The target is a GGDEF domain-containing protein from Mitsuokella, possibly just one domain of it. The modeled site was a mostly helical surface with an adjoining loop and a bit of strand, mixing hydrophobic side chains with many acidic ones.

Target sequence: MTRLANVKGLLFLLAQYLDEYRFGHRNFVAVFIRIRAIDRLLRRYGEEACNELLGCIADEIRRIVGPVGASGRFDRNQFLVFSQYTSQEEVRDLGQRLRTGIEAIHSFGQRSCTLFVEMHMAYPQDQSDFYEDIIAALLDRWKKKS

Starting antibody Fv: VH: QVQLQESGPGLVKPSETLSLTCTVSGFSIDSYFWHWVRQAPGKGLEWLGVIFLFDVAIYNTPFTSRLTISVDTSKNQFSLKLSSVTAADTAVYYCARGVGAKKQHWGQGTLVTVSS VL: EIVLTQSPDFQSVTPKEKVTITCRASQSVRSLLHWYQQKPDQSPKLLIKYASTLESGIPSRFSGSGSGTDFTLTINSLEAEDAATYYCQQRWFLPPTFGQGTKLEIK

This is the structural model for those sequences.
Amino acid sequence: MTRLANVKGLLFLLAQYLDEYRFGHRNFVAVFIRIRAIDRLLRRYGEEACNELLGCIADEIRRIVGPVGASGRFDRNQFLVFSQYTSQEEVRDLGQRLRTGIEAIHSFGQRSCTLFVEMHMAYPQDQSDFYEDIIAALLDRWKKKS
Amino acid sequence: QVQLQESGPGLVKPSETLSLTCTVSGFSIDSYFWHWVRQAPGKGLEWLGVIFLFDVAIYNTPFTSRLTISVDTSKNQFSLKLSSVTAADTAVYYCARGVGAKKQHWGQGTLVTVSS
Amino acid sequence: EIVLTQSPDFQSVTPKEKVTITCRASQSVRSLLHWYQQKPDQSPKLLIKYASTLESGIPSRFSGSGSGTDFTLTINSLEAEDAATYYCQQRWFLPPTFGQGTKLEIK
Repeated sequence: MTRLANVKGLLFLLAQYLDEYRFGHRNFVAVFIRIRAIDRLLRRYGEEACNELLGCIADEIRRIVGPVGASGRFDRNQFLVFSQYTSQEEVRDLGQRLRTGIEAIHSFGQRSCTLFVEMHMAYPQDQSDFYEDIIAALLDRWKKKS
Repeated sequence: QVQLQESGPGLVKPSETLSLTCTVSGFSIDSYFWHWVRQAPGKGLEWLGVIFLFDVAIYNTPFTSRLTISVDTSKNQFSLKLSSVTAADTAVYYCARGVGAKKQHWGQGTLVTVSS
Repeated sequence: EIVLTQSPDFQSVTPKEKVTITCRASQSVRSLLHWYQQKPDQSPKLLIKYASTLESGIPSRFSGSGSGTDFTLTINSLEAEDAATYYCQQRWFLPPTFGQGTKLEIK
């Protein structure tokens, strides 16, 4: 998993997006992704086999987000994406492309899989928001949906 | 109102494991970020690490091999374990919520002395 | 790791005087610099966030300024209760780091 930011790198990137929001007035969205099937597949096939699947998911996220967005992995089945936007249509399009692209992955190696994407979004609330505030908002939505 | 309270032994022998618990009231621990910070006698503040998302922890580099932070959501508590302690680990230990957020809450601190 | 260097380390001050404490970062931390006050046997208390935003409940005699690498905490008309140690903290980089502290005493 070297193609996505680790947690520490992800928090640095979020701070960068908040700086642009605060001083550059550039809106962004934080998109939290969980793929529960990864936990089941890890139990069934083990970590080495599932590393191929995680690579495929990471590659698809990077492809969809592109060079101007940021993406990282929080845990073995959880991912986070940051993207600046100018309209809610762009945000809906990003979310749809992420869901469709990841859920189109039906196999890794000689093994089959069915992936379902759980997705939650958070936005900065005001100019004083900091990265812990954004992540906390995602966690609150996560608990309410779980 | 959010309140944090550190608890644990005040004396730990060298080479043993320092173990502390922070009890959180007025807020659910499974939201936000939960930090440990320490301060050796007569010295400045040293950030040790943070835990969020129940089990995602980030540790300050010197402590990565010795430090574990964990959460017990049923008790609304988070804990610190620091292994292989020496006299250099003698400090007041603080737990805190949201050191990198708009609002911060700190415990009152607890002194842990490492001595034979 | 980002080093924050405060100046001075120690200052003895007469009440009602203006006090200035500086914090210099080894690299730009933009405006993500906080100031804390710590009295003996107490936990740190947030005074100023984001370089210049006064925390709720903090007296208006406290103010902060700066960006990038150079930051200043100012206490206009010092009160006896302001005797404490003051720390700057940056949160732009991980790990978050603190300055070494500036101790203020009242004459």

Numbering runs sequentially along each chain, with no antibody scheme applied. All structures and binding effects here were computed, not measured in a lab.

The first step was heavy-chain F33N, in CDR-H1, where Phe33 rested against the target's Glu132 and Ile135. What F33N did, basically, was reduce predicted binding. The variant could not be placed reliably, but a small polar amide probably couldn't replace the ring's packing.

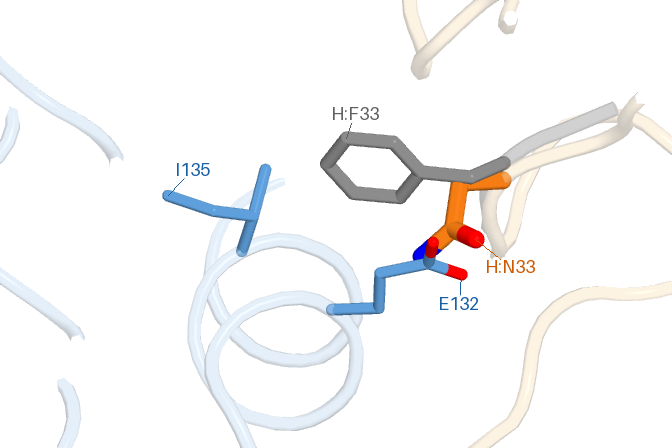
Heavy-chain F33N near target Glu132 and Ile135, with the old side chain gray, the new one orange and target residues blue. Only one of the repeated predictions is pictured each time, with dashes for its possible hydrogen bonds; a bond that most other predictions lack is treated as absent in the text.

Next came heavy-chain G98H, at a CDR-H3 glycine that only grazed the target's Glu132. With G98H, the modeled binder appeared to bind less tightly than the starting design. No dependable pose emerged, so crowding by the histidine ring is only a guess.

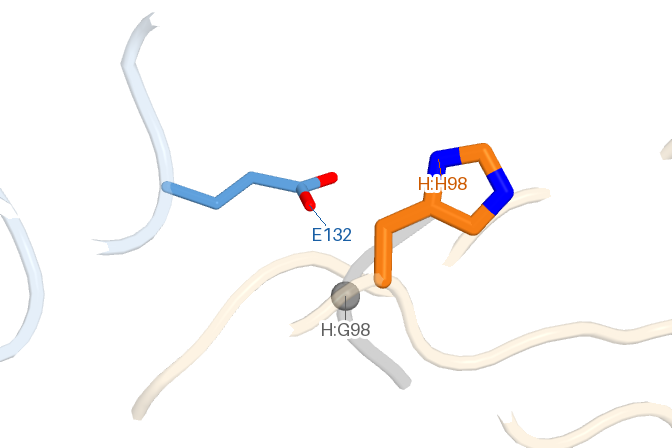
Heavy-chain G98H beside target Glu132.

Heavy-chain G100A added a methyl group to a CDR-H3 glycine whose backbone hydrogen-bonded to the target's Glu132. Predicted association was disfavored relative to the start. The new contacts were uncertain, though the loop may prefer glycine's backbone freedom.

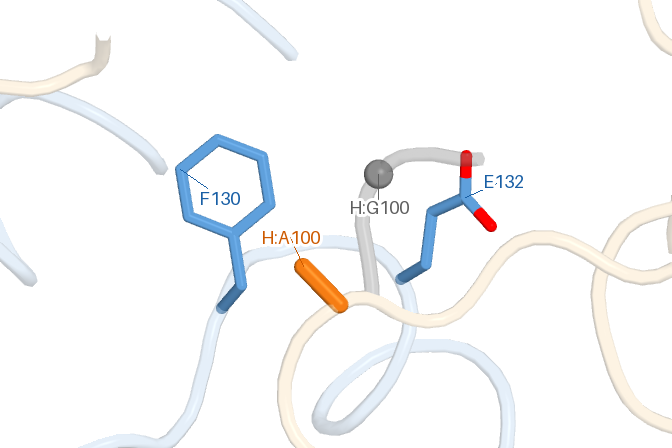
Heavy-chain G100A with target Phe130 and Glu132.

Light-chain R30Y/Y50L changed two loops. Arg30 in CDR-L1 had formed a salt bridge with target Asp19, while Tyr50 in CDR-L2 lay against target Arg22, Ser128 and Phe130 and hydrogen-bonded to the Ser128 backbone. The computed change in binding was a decrease. Lost polar contacts are a plausible cause, but there was no trustworthy pose, and neither edit can be blamed alone.

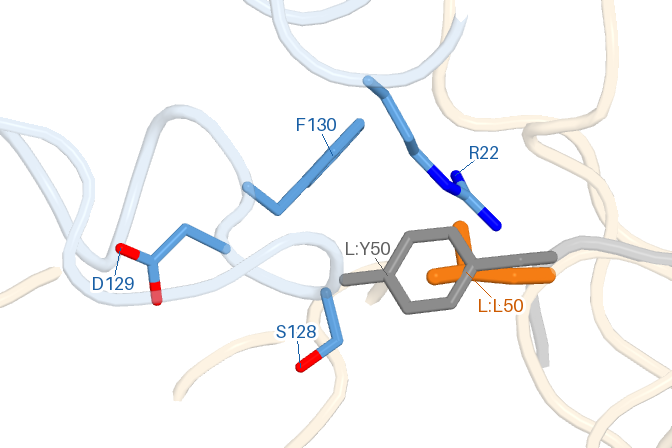
Light-chain Y50L with target Arg22, Ser128, Asp129 and Phe130.

Still on the starting design, heavy-chain V56K replaced a CDR-H2 valine that touched the target's Val7. It was predicted to be a large improvement and became the best design so far. Lys56 formed a salt bridge with target Asp75, and heavy-chain Ile58 gained contact with target Lys8, although heavy-chain Gly100 and Lys102 lost backbone hydrogen bonds. A positive charge likely suited this spot because Asp75 sat close to another acid, heavy-chain Asp55.

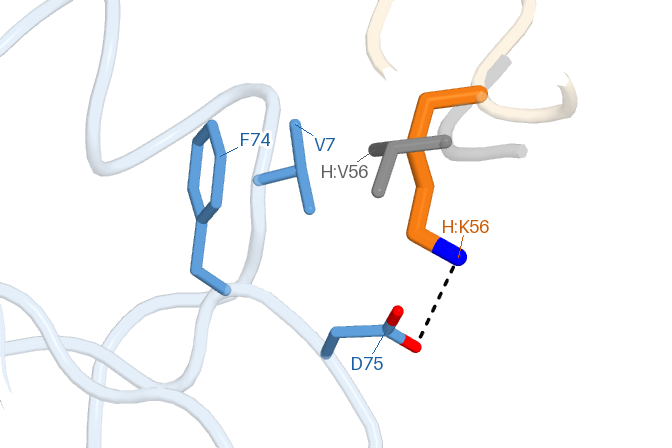
Heavy-chain V56K with target Val7, Phe74 and Asp75.

With V56K carried forward, light-chain R30E/S31G altered the arginine paired with target Asp19 and the serine lying against target Phe23. When the pair was modeled, the complex was strongly destabilized. Its geometry was unresolved, but glutamate could have repelled Asp19, and glycine would leave no side chain to meet Phe23.

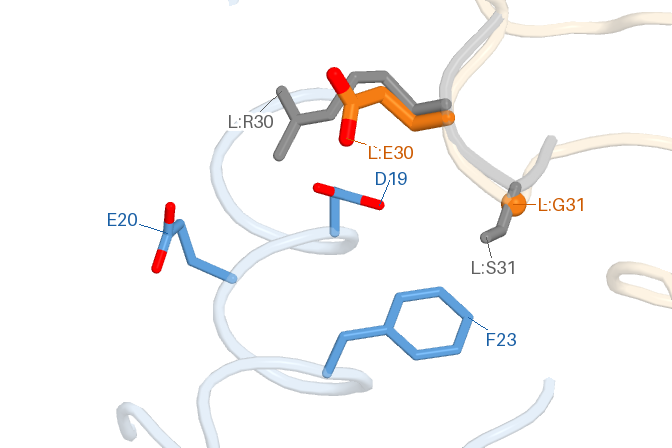
Light-chain R30E/S31G with target Asp19, Glu20 and Phe23.

Heavy-chain F33K put a positive charge in place of the ring contacting target Glu132 and Ile135. What it did was cut predicted binding sharply, leaving no credible pose. Any attraction to Glu132 apparently could not make up for the missing aromatic surface.

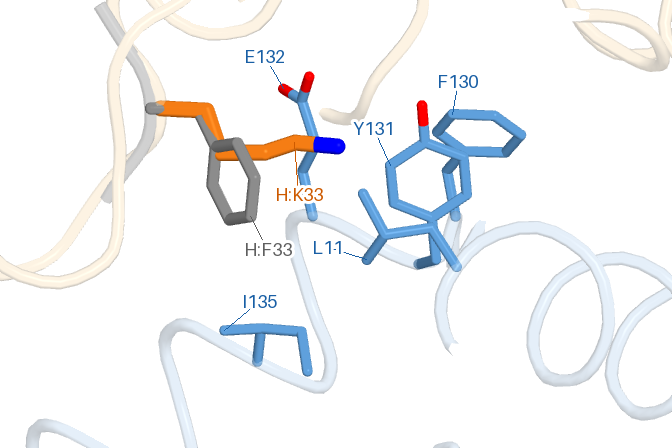
Heavy-chain F33K with target Leu11, Tyr131, Glu132 and Ile135.

Light-chain S31E/Y50A replaced the serine against target Phe23 and the tyrosine that touched target Arg22 and Ser128 and, in this design, bonded to the Asp129 backbone. With these edits, the binder was predicted to hold on far less tightly. Lacking a reliable structure, I can only suggest that alanine left a gap while glutamate added charge near an acidic surface.

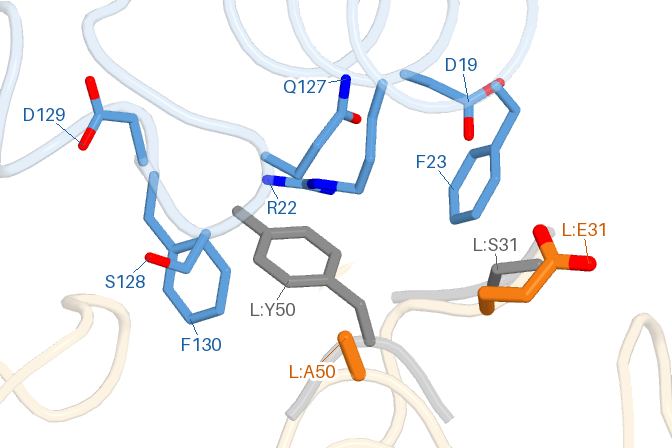
Light-chain S31E/Y50A with target Asp19, Arg22, Phe23, Ser128 and Asp129.

Light-chain S31L/Y50K exchanged the same two residues, with the same original contacts, for a hydrophobic and a basic side chain. Computed association was heavily disfavored relative to the best design so far. No convincing pose was found. Losing Tyr50 was a possible common cause, although position 31 changed both times too.

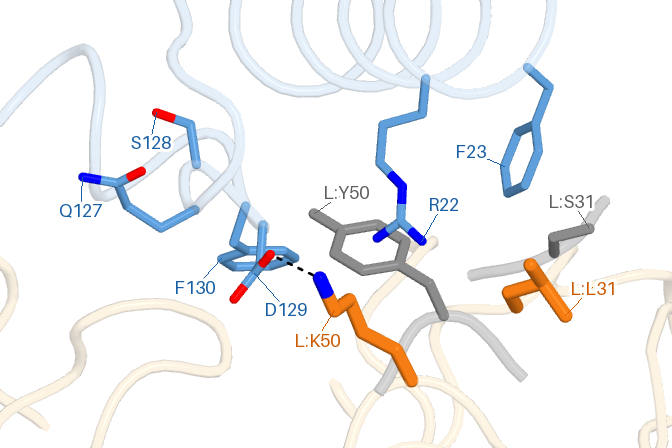
Light-chain S31L/Y50K with target Arg22, Phe23, Ser128 and Asp129.

The next step was light-chain W92L/F93Y, in CDR-L3. Trp92 had spread across the target's Phe12, Ala15, Gln16 and Asp19, while Phe93 just brushed Phe12. The predicted change in binding was an increase, and both edits were kept.

Leu92 and Tyr93 both settled against target Phe12. Elsewhere, heavy-chain Tyr32 gained packing with target Glu132 and Asp133, heavy-chain Ala101 met target Phe130, and heavy-chain Asp55 no longer sat close to target Asp75. The Fv may have seated itself better overall, but the credit belongs to the pair.

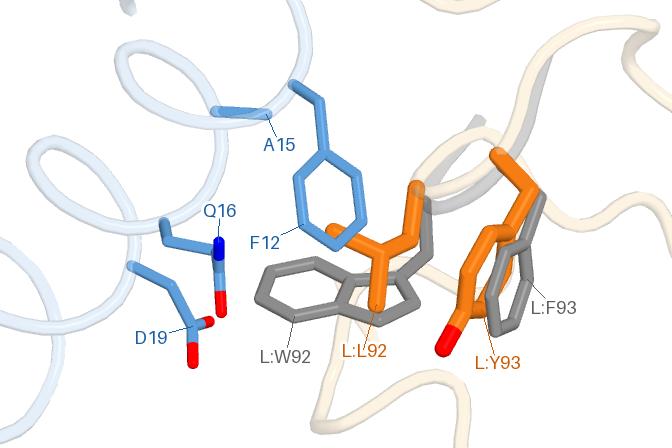
Light-chain W92L/F93Y with target Phe12, Ala15, Gln16 and Asp19.

On that background, light-chain Y50I removed a tyrosine that contacted target Arg22, Phe23 and Ser128 and hydrogen-bonded to the backbones of Ser128 and Asp129. Going by the prediction, Y50I was a setback. Isoleucine still touched Arg22 and Phe23 and reached target Phe130, but made neither hydrogen bond. That suggests hydrophobic bulk alone was not enough beside this target loop.

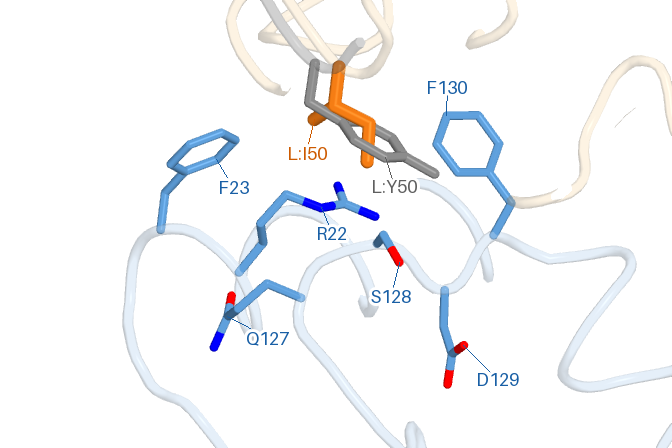
Light-chain Y50I with target Arg22, Phe23, Ser128, Asp129 and Phe130.

Light-chain K49S/Y50I combined that tyrosine replacement with an edit to framework Lys49, which hydrogen-bonded to target Ser128. Once modeled, the complex was greatly destabilized against the best design so far. Ile50 made the same contacts as before, and Ser49 only skimmed target Phe130. Since Y50I alone cost less, Lys49 probably helped hold the loop, at least with the tyrosine gone.

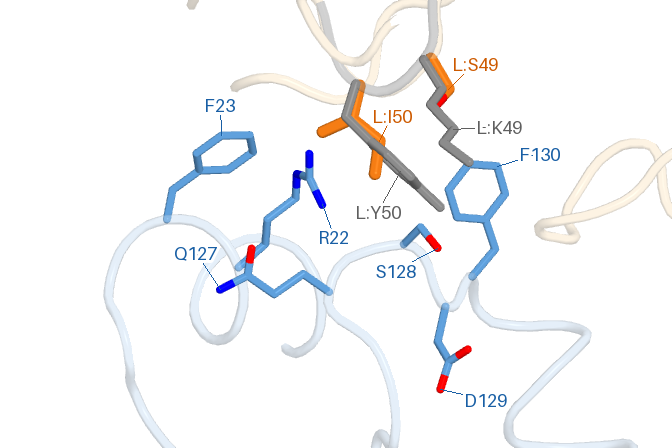
Light-chain K49S/Y50I with target Arg22, Phe23, Ser128 and Phe130.

Heavy-chain V99L lengthened a CDR-H3 residue that had little contact with target Glu132. Its effect, basically, was to boost predicted binding, so it was carried forward. Leu99 hydrogen-bonded to Glu132 through its backbone. Valine has the same backbone groups, so leucine presumably acted indirectly, by adjusting how the loop sat.

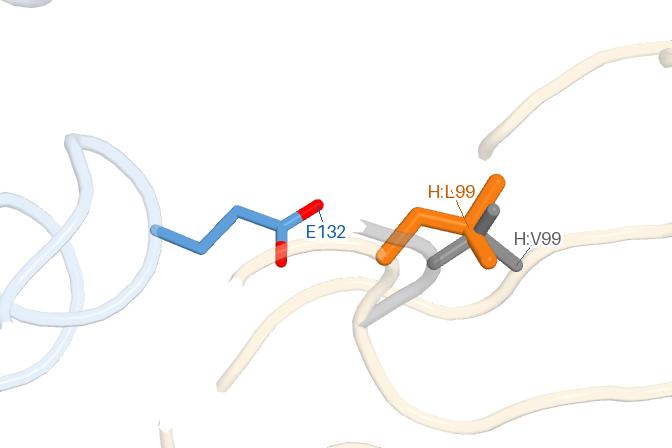
Heavy-chain V99L beside target Glu132.

Light-chain L92Y put an aromatic ring back where leucine leaned on target Phe12. With L92Y, the modeled binder appeared to bind less tightly. Tyr92 kept the Phe12 contact and added packing and a hydrogen bond with target Gln16, so the contacts don't explain the result.

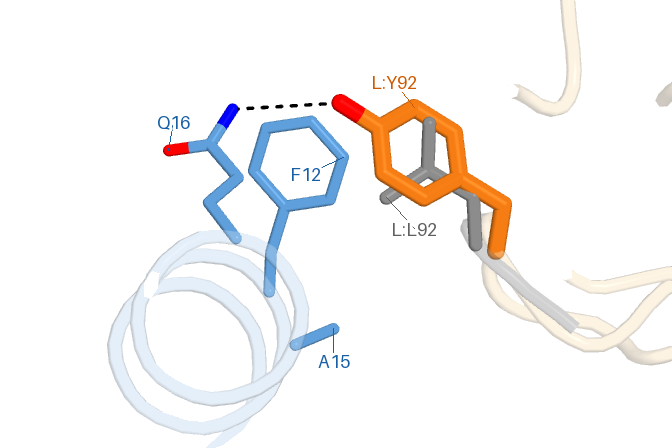
Light-chain L92Y with target Phe12, Ala15 and Gln16.

Heavy-chain G100F placed a ring on the glycine whose backbone was again bonded to target Glu132. Predicted association was disfavored relative to the best design so far. Phe100 touched target Phe130 and Tyr131 and had a backbone bond to Glu132, but other contacts disappeared, including a hydrogen bond from heavy-chain Ser31 to target Asp140. Given that alanine also fared worse, a side chain here may disturb the heavy chain's fit.

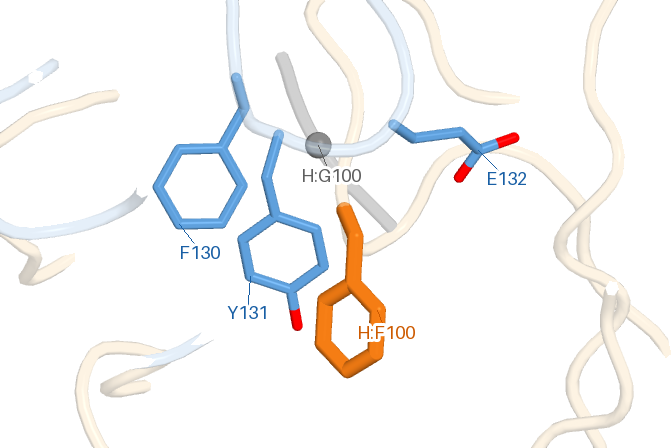
Heavy-chain G100F with target Phe130, Tyr131 and Glu132.

Heavy-chain F33Y added a hydroxyl to the ring sitting against target Glu132 and Ile135. The computed change in binding was a large decrease. The variant had no reliable placement, but the space may be too snug for an extra polar group.

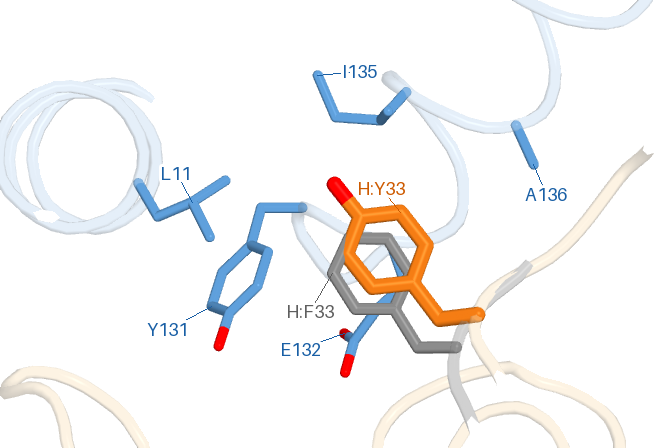
Heavy-chain F33Y with target Leu11, Tyr131, Glu132 and Ile135.

Heavy-chain F33N/A101Q replaced that same ring along with a CDR-H3 alanine in marginal contact with target Ser128 and Phe130. The pair was predicted to be a major setback, and its contacts could not be assigned. F33N had already hurt alone in the starting design, so it probably contributed, while the effect of A101Q remained unknown.

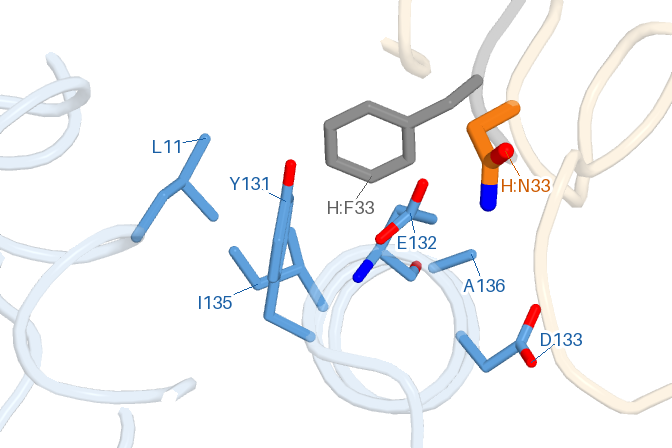
Heavy-chain F33N with target Leu11, Tyr131, Glu132 and Ile135.

The best design overall carried heavy-chain V56K/V99L and light-chain W92L/F93Y. It was predicted to bind far better than the start, with a confidently modeled interface.

Final design: VH: QVQLQESGPGLVKPSETLSLTCTVSGFSIDSYFWHWVRQAPGKGLEWLGVIFLFDKAIYNTPFTSRLTISVDTSKNQFSLKLSSVTAADTAVYYCARGLGAKKQHWGQGTLVTVSS VL: EIVLTQSPDFQSVTPKEKVTITCRASQSVRSLLHWYQQKPDQSPKLLIKYASTLESGIPSRFSGSGSGTDFTLTINSLEAEDAATYYCQQRLYLPPTFGQGTKLEIK

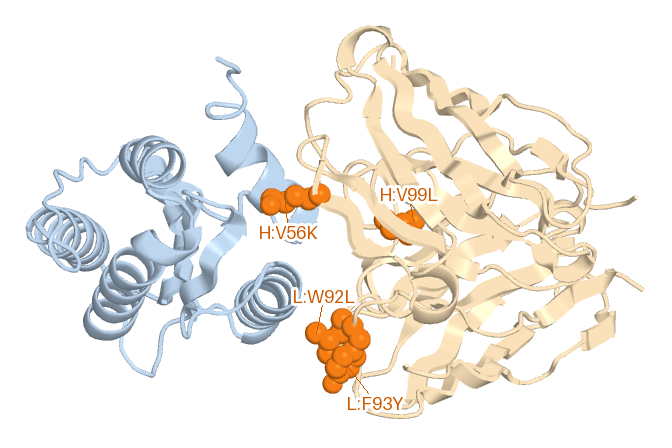
The whole final complex, with the target pale blue, the binder pale orange and side chains that differ from the start as orange spheres.

For this target, the predictions favored basic side chains placed against its acids: heavy-chain Lys56 at Asp75, heavy-chain Lys102 at Asp126 and Asp129, light-chain Arg30 at Asp19 and Glu20, and light-chain Arg91 at Glu132. Of these, only Lys56 was tested on its own. Target Glu132 also took hydrogen bonds from heavy-chain His35 and the backbone at heavy-chain positions 99 and 100, where leucine and glycine, respectively, were preferred.

Around those charges, the models favored phenylalanine at heavy-chain 33 against target Glu132 and Ile135, and light-chain Lys49 and Tyr50 for hydrogen bonding to the target's Ser128 loop. Light-chain Leu92 and Tyr93 together suited target Phe12. Heavy-chain Phe52 and Leu53, never varied, covered the hydrophobic patch around target Phe74.

The predictions argued against polar or charged replacements for heavy-chain Phe33, even tyrosine, and against adding side chains at heavy-chain Gly98 or Gly100. They also disfavored giving up light-chain Tyr50, tyrosine at light-chain 92, and the paired edits that put an acid into CDR-L1. Extra contacts from a bigger side chain did not by themselves mean better predicted binding.